# Substitutions in a nanobody designed against a Myxococcus DcrB-related protein

The starting design was a 124-residue nanobody (VHH) that sat with its CDR3 loop across the strands and an adjoining helix of its target, a DcrB-related protein from an unclassified Myxococcus. All structures and changes in binding were predicted by computation, and none was checked by measurement.

Target sequence: MSPRNSLRHGALTLSLPEGWQDTSQVIALGPEDGGFRPSVVVSVEPVKPSETAQQLAARMLSSIQQHAQSLTLLSERQVTHGDKVGVQREYILTLQGARIAQLQFCTVKEGMGLTFTFSQREDRFRATRAVGEAVFAQARVGGALEATPPRLGFIRA

Starting design: QVQLVESGGGLVQAGGSLRLSCAASGRTSGLLRMGWFRQAPGKEREFVAAIGLRVGSTYYADSVKGRFTISRDNAKNTVYLQMNSLKPEDTAVYYCAATAFPAPVHEEELYAYWGQGTQVTVSS

Predicted structure:
Amino acid sequence: MSPRNSLRHGALTLSLPEGWQDTSQVIALGPEDGGFRPSVVVSVEPVKPSETAQQLAARMLSSIQQHAQSLTLLSERQVTHGDKVGVQREYILTLQGARIAQLQFCTVKEGMGLTFTFSQREDRFRATRAVGEAVFAQARVGGALEATPPRLGFIRA
Amino acid sequence: QVQLVESGGGLVQAGGSLRLSCAASGRTSGLLRMGWFRQAPGKEREFVAAIGLRVGSTYYADSVKGRFTISRDNAKNTVYLQMNSLKPEDTAVYYCAATAFPAPVHEEELYAYWGQGTQVTVSS
């Protein structure tokens, strides 16, 4: 049985048993910057075959707007990052008195919705947003399931 | 818009156990994660544990791994923190928090909602 369900981190690929789900959170943290560590988080979820990147982005924004005390949308546009086409937006959240900027890119590939989110303090965002975009542009999606060990492989903690 | 109510704190001897609960009410649709932070006297608040509300992934601070277990009851919009093998160092006010924003689990600035906190005191 070929693995159709796997988790990948760098050179590590795990074949998951039937019915198991990849629940890993892919996080990259930057150096501390004025008491805040910028980050990129990648979220993965299954989507219906007809769901577009625009629809995924719209429902993500709806949830964020529902729960933010204040949200200022700075931009939203279609973007291509390598072979990934999707919707990218920039916004400022006000939460607990802190102002956090997020650069977010939503794309759909092979039935999976992918959301890349770069987070930074508002006052550092303009100077550092290109770092987040570079991470999005360099990300590779799919394609590493060949020669995966049997489904009883080890799980990294 | 979302209220979080903690319960289950108290005084316990070292080596003992407590179970904390956090009930979420209000407009909980779209929440992605709930978790626990704690603050000991004179210290900064620190991450303890979190659970994803969509898939159920769990995350723990190194200091509590193997001793604490986070779980959830989706029907009740409630998360639990089972705290075993408690140590005096675990003494703190424990806060429940929730977020709808993609973010690292320990980034407290991106948690939208916070409970009032419940005191846990571990005596030697």

Residues are numbered sequentially along each chain, not by an antibody scheme. In the binder's CDR3, F101 lay against target I64, H67, A68, L93 and L95, P102 against M60 and T117, and P104 against I27, S39 and V41. The backbones of P102 and A103 hydrogen-bonded to target Q102 and Q25, respectively. CDR1 met the target helix at Q66 and H67, while R54 in CDR2 formed a salt bridge with target E45. Each variant was made from, and compared with, the best design so far, called the incumbent.

## 1. E109L

The E109L variant, set against the starting design, was predicted to be a stronger binder. The CDR3 glutamate had rested against target A98, whereas the leucine met F36 in a target loop. An aliphatic side chain probably suited these nonpolar neighbours better than a carboxylate, which is costly to withdraw from water. E109L was carried forward.

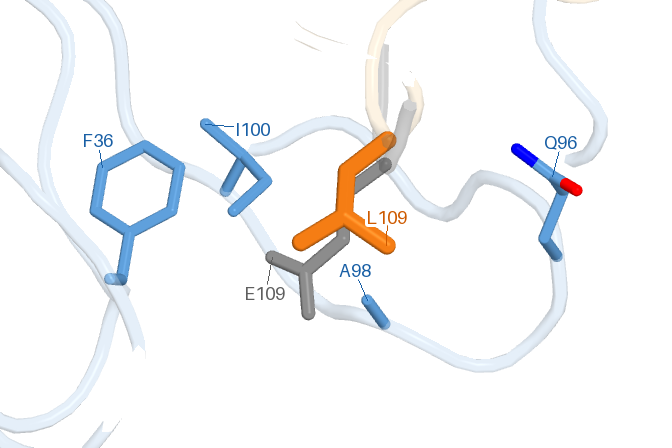
E109L with target F36, Q96, A98 and I100, showing the old side chain in gray, the new one in orange and target residues in blue. Only one of the repeated predictions is pictured each time, with dashes for its possible hydrogen bonds; the description keeps to bonds found in a majority of the models.

## 2. P104D

With P104D, predicted binding came out about equal to the incumbent's. The CDR3 proline had covered target I27, S39 and V41; the aspartate touched I27 and L29, and the backbone hydrogen bond from binder A103 to target Q25 was lost. New contacts from binder R27 to target Q66 and from L109 to target A98 may have compensated. Proline was retained.

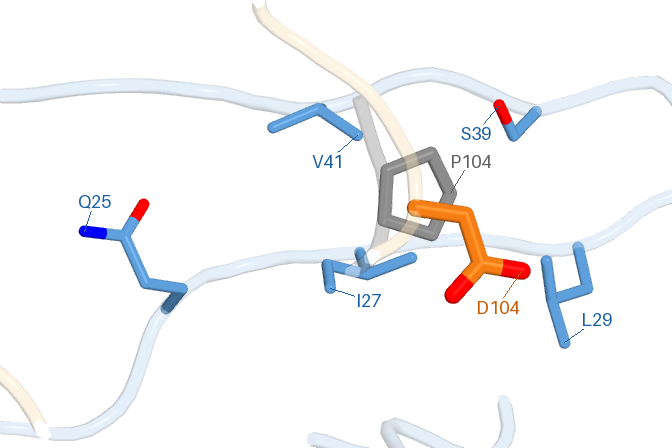
P104D with target Q25, I27, L29, S39 and V41.

## 3. R33K/F101R

The computed affinity of R33K/F101R trailed far behind the incumbent's, and the variant could not be placed reliably on the target. R33 in CDR1 had only grazed target Q25, but F101 had occupied the largely hydrophobic patch around target I64, L93 and L95. Introducing a charge there was the likelier cause, although the substitutions were not tested separately. Neither was kept.

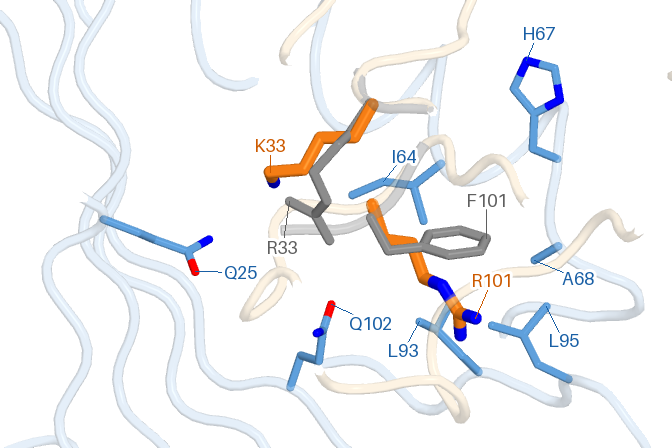
R33K/F101R laid onto the earlier design's pose, with target Q25, I64, H67, A68, L93, L95 and Q102.

## 4. A100Q

The A100Q variant was compared with the incumbent, and its modelled binding was judged worse. The CDR3 glutamine preserved alanine's contact with target H67 and added a hydrogen bond to that residue's backbone. However, binder F101 lost contact with H67, P102 with target M60, and Q1 its hydrogen bond to target Q66. The longer side chain may have unsettled the packing along the helix, outweighing gains elsewhere. Alanine stayed.

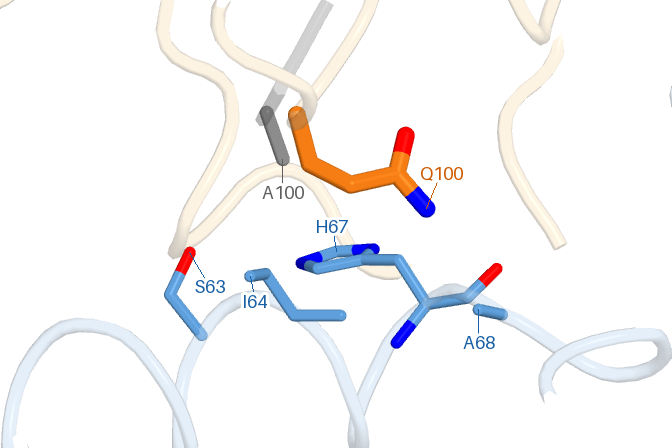
A100Q with target S63, I64, H67 and A68.

## 5. G52R/S57N

The G52R/S57N variant was predicted to be a binder equivalent to the incumbent. In CDR2, G52 had made no lasting contact, whereas arginine reached target Q25 and hydrogen-bonded to the backbone of T23. Binder position 57 went from resting on T23 to hydrogen-bonding with it. These polar additions may have gained little over bonds to water, and binder A103 lost its bond to target Q25. The pair was not adopted.

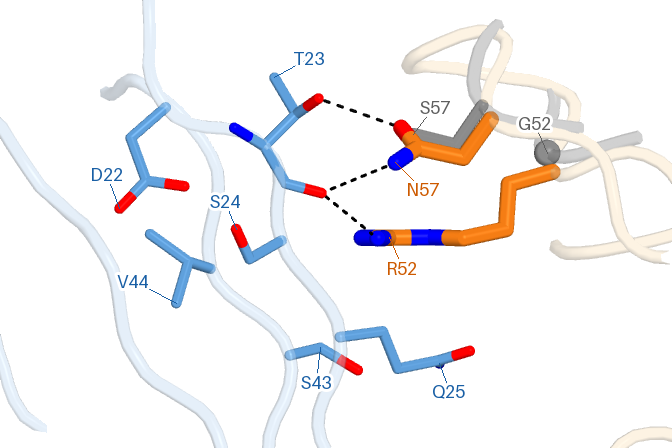
G52R/S57N with target D22, T23, S24, Q25, S43 and V44.

## 6. A100L/Y111V

With A100L/Y111V, computed binding came out far weaker than the incumbent's, and no dependable model of the complex emerged. In CDR3, A100 had lain against target H67, and the backbone of Y111 had bonded to target Q96. Crowding at position 100 would agree with the A100Q result, but removing the tyrosine could also have altered the loop's shape. Both substitutions were discarded.

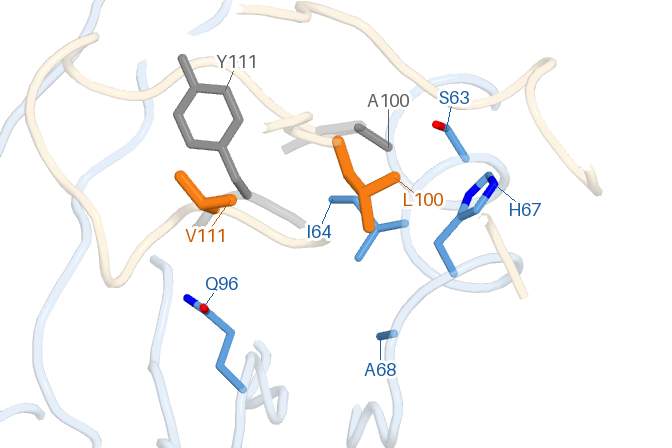
A100L/Y111V with target S63, I64, H67, A68 and Q96.

## 7. T58S/L110I

The predicted affinity of T58S/L110I fell below the incumbent's. Position 58 in CDR2 made no persistent target contact as either residue. In CDR3, L110 had packed against target I100, whereas isoleucine merely brushed L95; binder A103 and E107 also lost their contacts with target Q25 and F36. Branching closer to the backbone may have spoiled the fit at 110, though an effect of T58S could not be excluded. The incumbent stood.

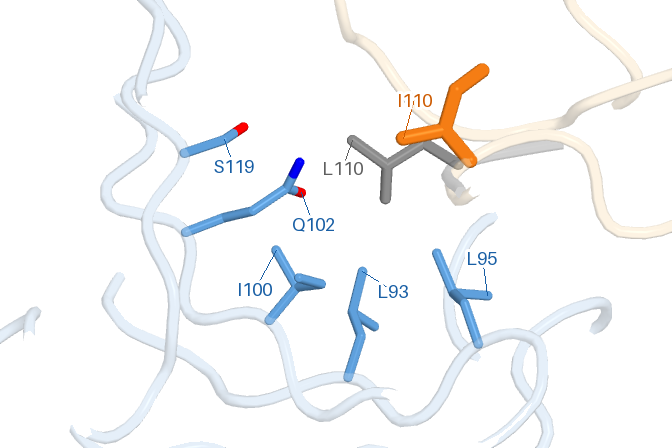
L110I with target L93, L95, I100, Q102 and S119.

## 8. A103L

When A103L was assessed against the incumbent, its modelled binding was judged far worse. The CDR3 alanine had hydrogen-bonded through its backbone to target Q25, and with leucine the binder found no convincing position. Between prolines that both lay on the target's strands, there was probably little room for more than a methyl group. Alanine was retained.

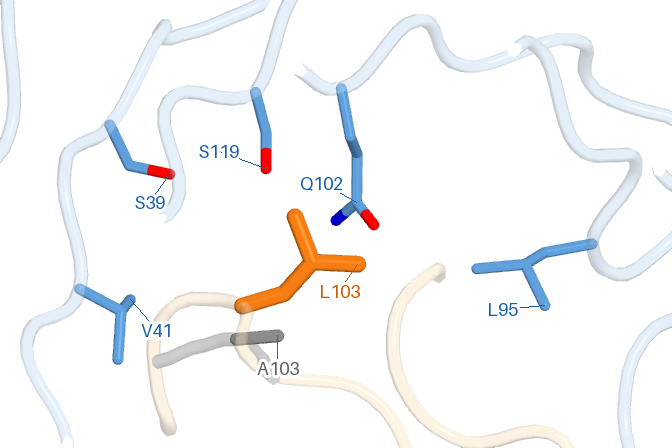
A103L with target S39, V41, L95, Q102 and S119.

## 9. L109F

The L109F variant, set against the incumbent, was predicted to be a weaker binder. Leucine's packing against target F36 disappeared, and the phenylalanine only skimmed target L95, Q96 and A98. Since leucine had outperformed both glutamate and phenylalanine, this CDR3 position appeared to need a suitable shape as well as nonpolar character. L109 remained.

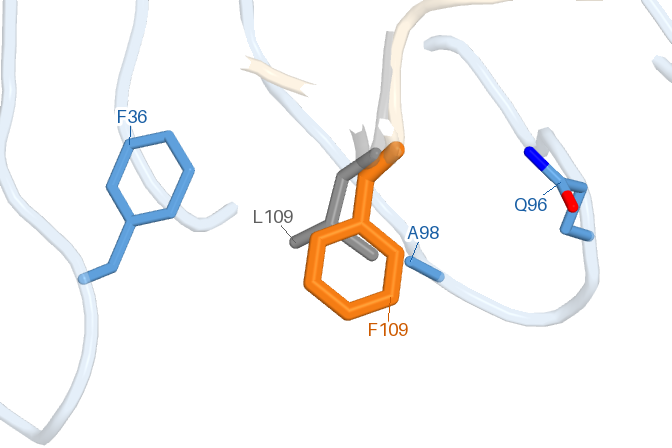
L109F with target F36, Q96 and A98.

## 10. R54D/Y113R

With R54D/Y113R, predicted binding came out weaker than for the incumbent. Aspartate at CDR2 position 54 removed a positive charge near target R59, but also forfeited the salt bridge to E45 and made no stable contact of its own. In CDR3, Y113 had both packed against and hydrogen-bonded to target H67, whereas arginine offered only a bond to its backbone. Binder Y111 also lost its bond to target Q96. Either substitution could have been responsible, and neither was kept.

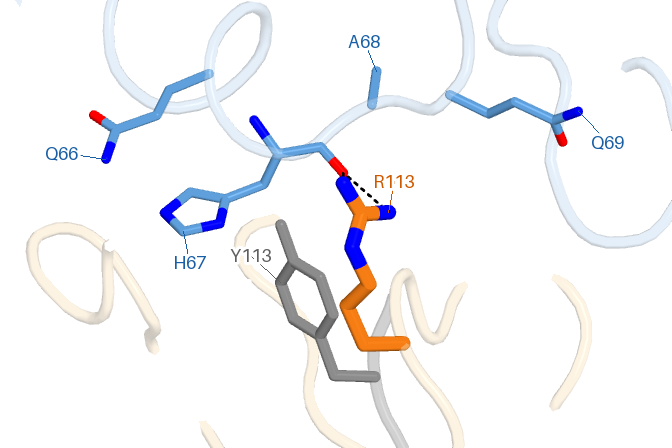
Y113R with target Q66, H67, A68 and Q69.

## 11. A103D

The affinity computed for A103D trailed the incumbent's by a wide margin. Where alanine had held its backbone against target Q25, aspartate left no trustworthy bound arrangement. Because a nonpolar and an acidic replacement had both fared so poorly, size seemed the common problem, perhaps compounded here by burial of a charge. The variant was discarded.

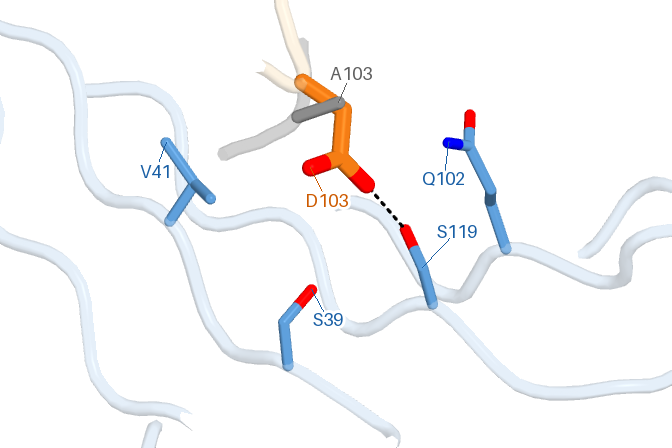
A103D with target S39, V41, Q102 and S119.

## 12. P102L

The P102L variant was weighed against the incumbent, and its predicted binding was judged equivalent. This CDR3 side chain exchanged target M60 and T117 for S43 and T115, while its backbone stayed bonded to target Q102. Binder G30 gained a backbone bond to target S63 as A103 lost its bond to Q25. One set of contacts apparently replaced another of similar value, and proline stayed.

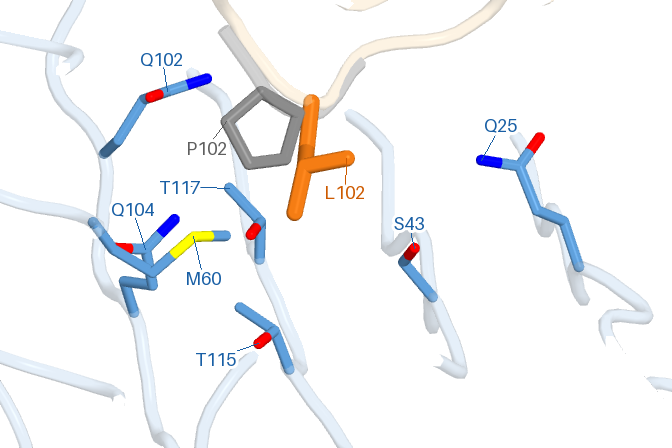
P102L with target Q25, S43, M60, Q102, Q104, T115 and T117.

## 13. F101I/L110F

The F101I/L110F variant was predicted to be a stronger binder than the incumbent. Isoleucine at 101 kept target L93 and L95 but gave up I64, H67 and A68, while phenylalanine at 110 kept target I100 and added L95. Nearby, binder A100 gained target S63, P102 gained I64, and L109 moved from F36 to L95; binder Q1 and E107 lost contacts.

Redistributing bulk within CDR3 may have let the loop close more snugly around target L95, but neither substitution could be credited alone. Both were carried forward alongside E109L.

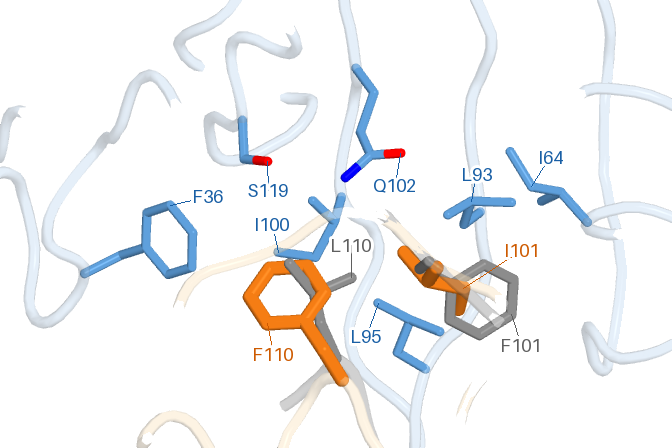
F101I/L110F with target F36, I64, L93, L95, I100, Q102 and S119.

## 14. V55T

With V55T, modelled binding came out about equal to that of the new incumbent. Both CDR2 residues rested against target E45, and binder L109 regained contact with target F36. Threonine closely resembles valine in shape, and its hydroxyl apparently added little. Valine was retained.

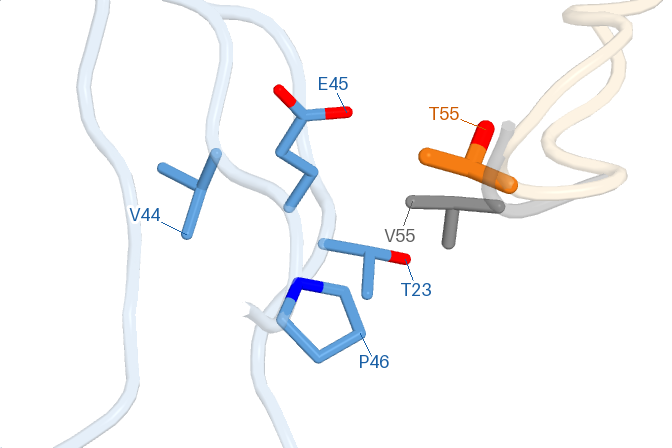
V55T with target T23, V44, E45 and P46.

## 15. E108R

The predicted affinity of E108R roughly matched the incumbent's. This CDR3 position hydrogen-bonded to target Q96 through its backbone both before and after, which probably explained why a charge reversal was tolerated. Binder L109 again picked up target F36, without evident benefit. Glutamate stayed.

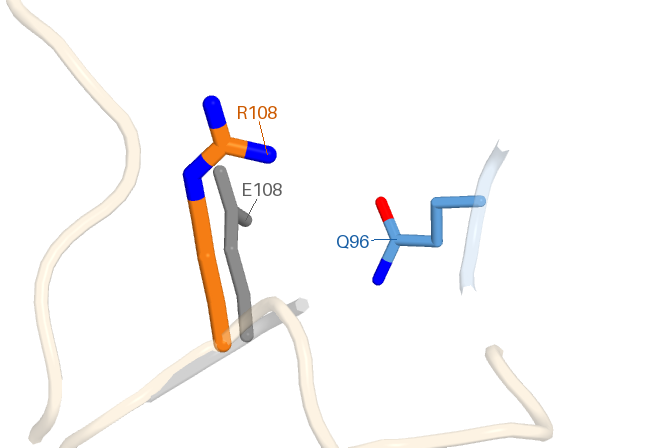
E108R with target Q96.

## 16. R33A

The R33A variant was compared with the incumbent, and its computed binding was judged worse. The CDR1 arginine had made only glancing contact with target Q25, and alanine made no consistent contact, a difference that hardly explained the result. Although some contacts appeared elsewhere, binder A100 and L109 lost their packing against target S63 and Q96, and V105 lost its backbone bond to Q25. R33 may therefore have helped to position CDR3, and it was retained.

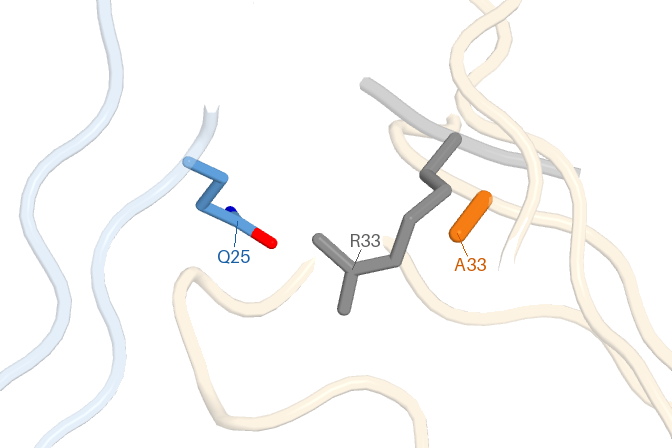
R33A with target Q25.

## The final design and the target's preferences

The best design overall was E109L/F101I/L110F, from variant 13. It was predicted to bind far better than the starting design, with moderate confidence in the modelled interface.

Final design: QVQLVESGGGLVQAGGSLRLSCAASGRTSGLLRMGWFRQAPGKEREFVAAIGLRVGSTYYADSVKGRFTISRDNAKNTVYLQMNSLKPEDTAVYYCAATAIPAPVHEELFYAYWGQGTQVTVSS

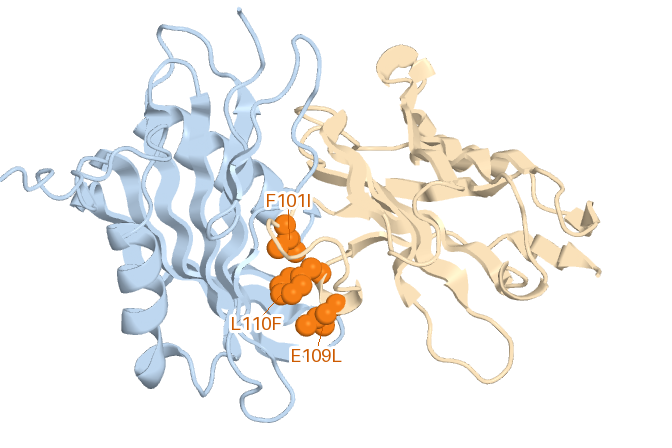
The whole final complex, with the target in pale blue, the binder in pale orange and the side chains of E109L/F101I/L110F as orange spheres.

The predictions favoured an interface carried by CDR3, with well-fitted hydrophobic side chains on the target's L93, L95 and I100 patch: leucine at binder position 109, and isoleucine at 101 paired with phenylalanine at 110. They favoured small residues at 100 and especially 103, within a loop whose backbone bonded to target Q25, Q96 and Q102. Around this core, the preferred design kept CDR1 and Y113 against target H67, R54 paired with target E45, and R33 as a possible support. The substitutions tried at binder positions 52, 55, 57, 102, 104 and 108 made little predicted difference.

The models argued against enlarging A103 or A100, placing glutamate or phenylalanine at 109, and shortening R33 to alanine. Arginine at 101, isoleucine at 110, valine at 111 and replacement of R54 or Y113 were also suspect, though each was seen only in a pair. Overall, the predictions rewarded closely matched nonpolar packing in CDR3 more than added hydrogen bonds or bulk alone.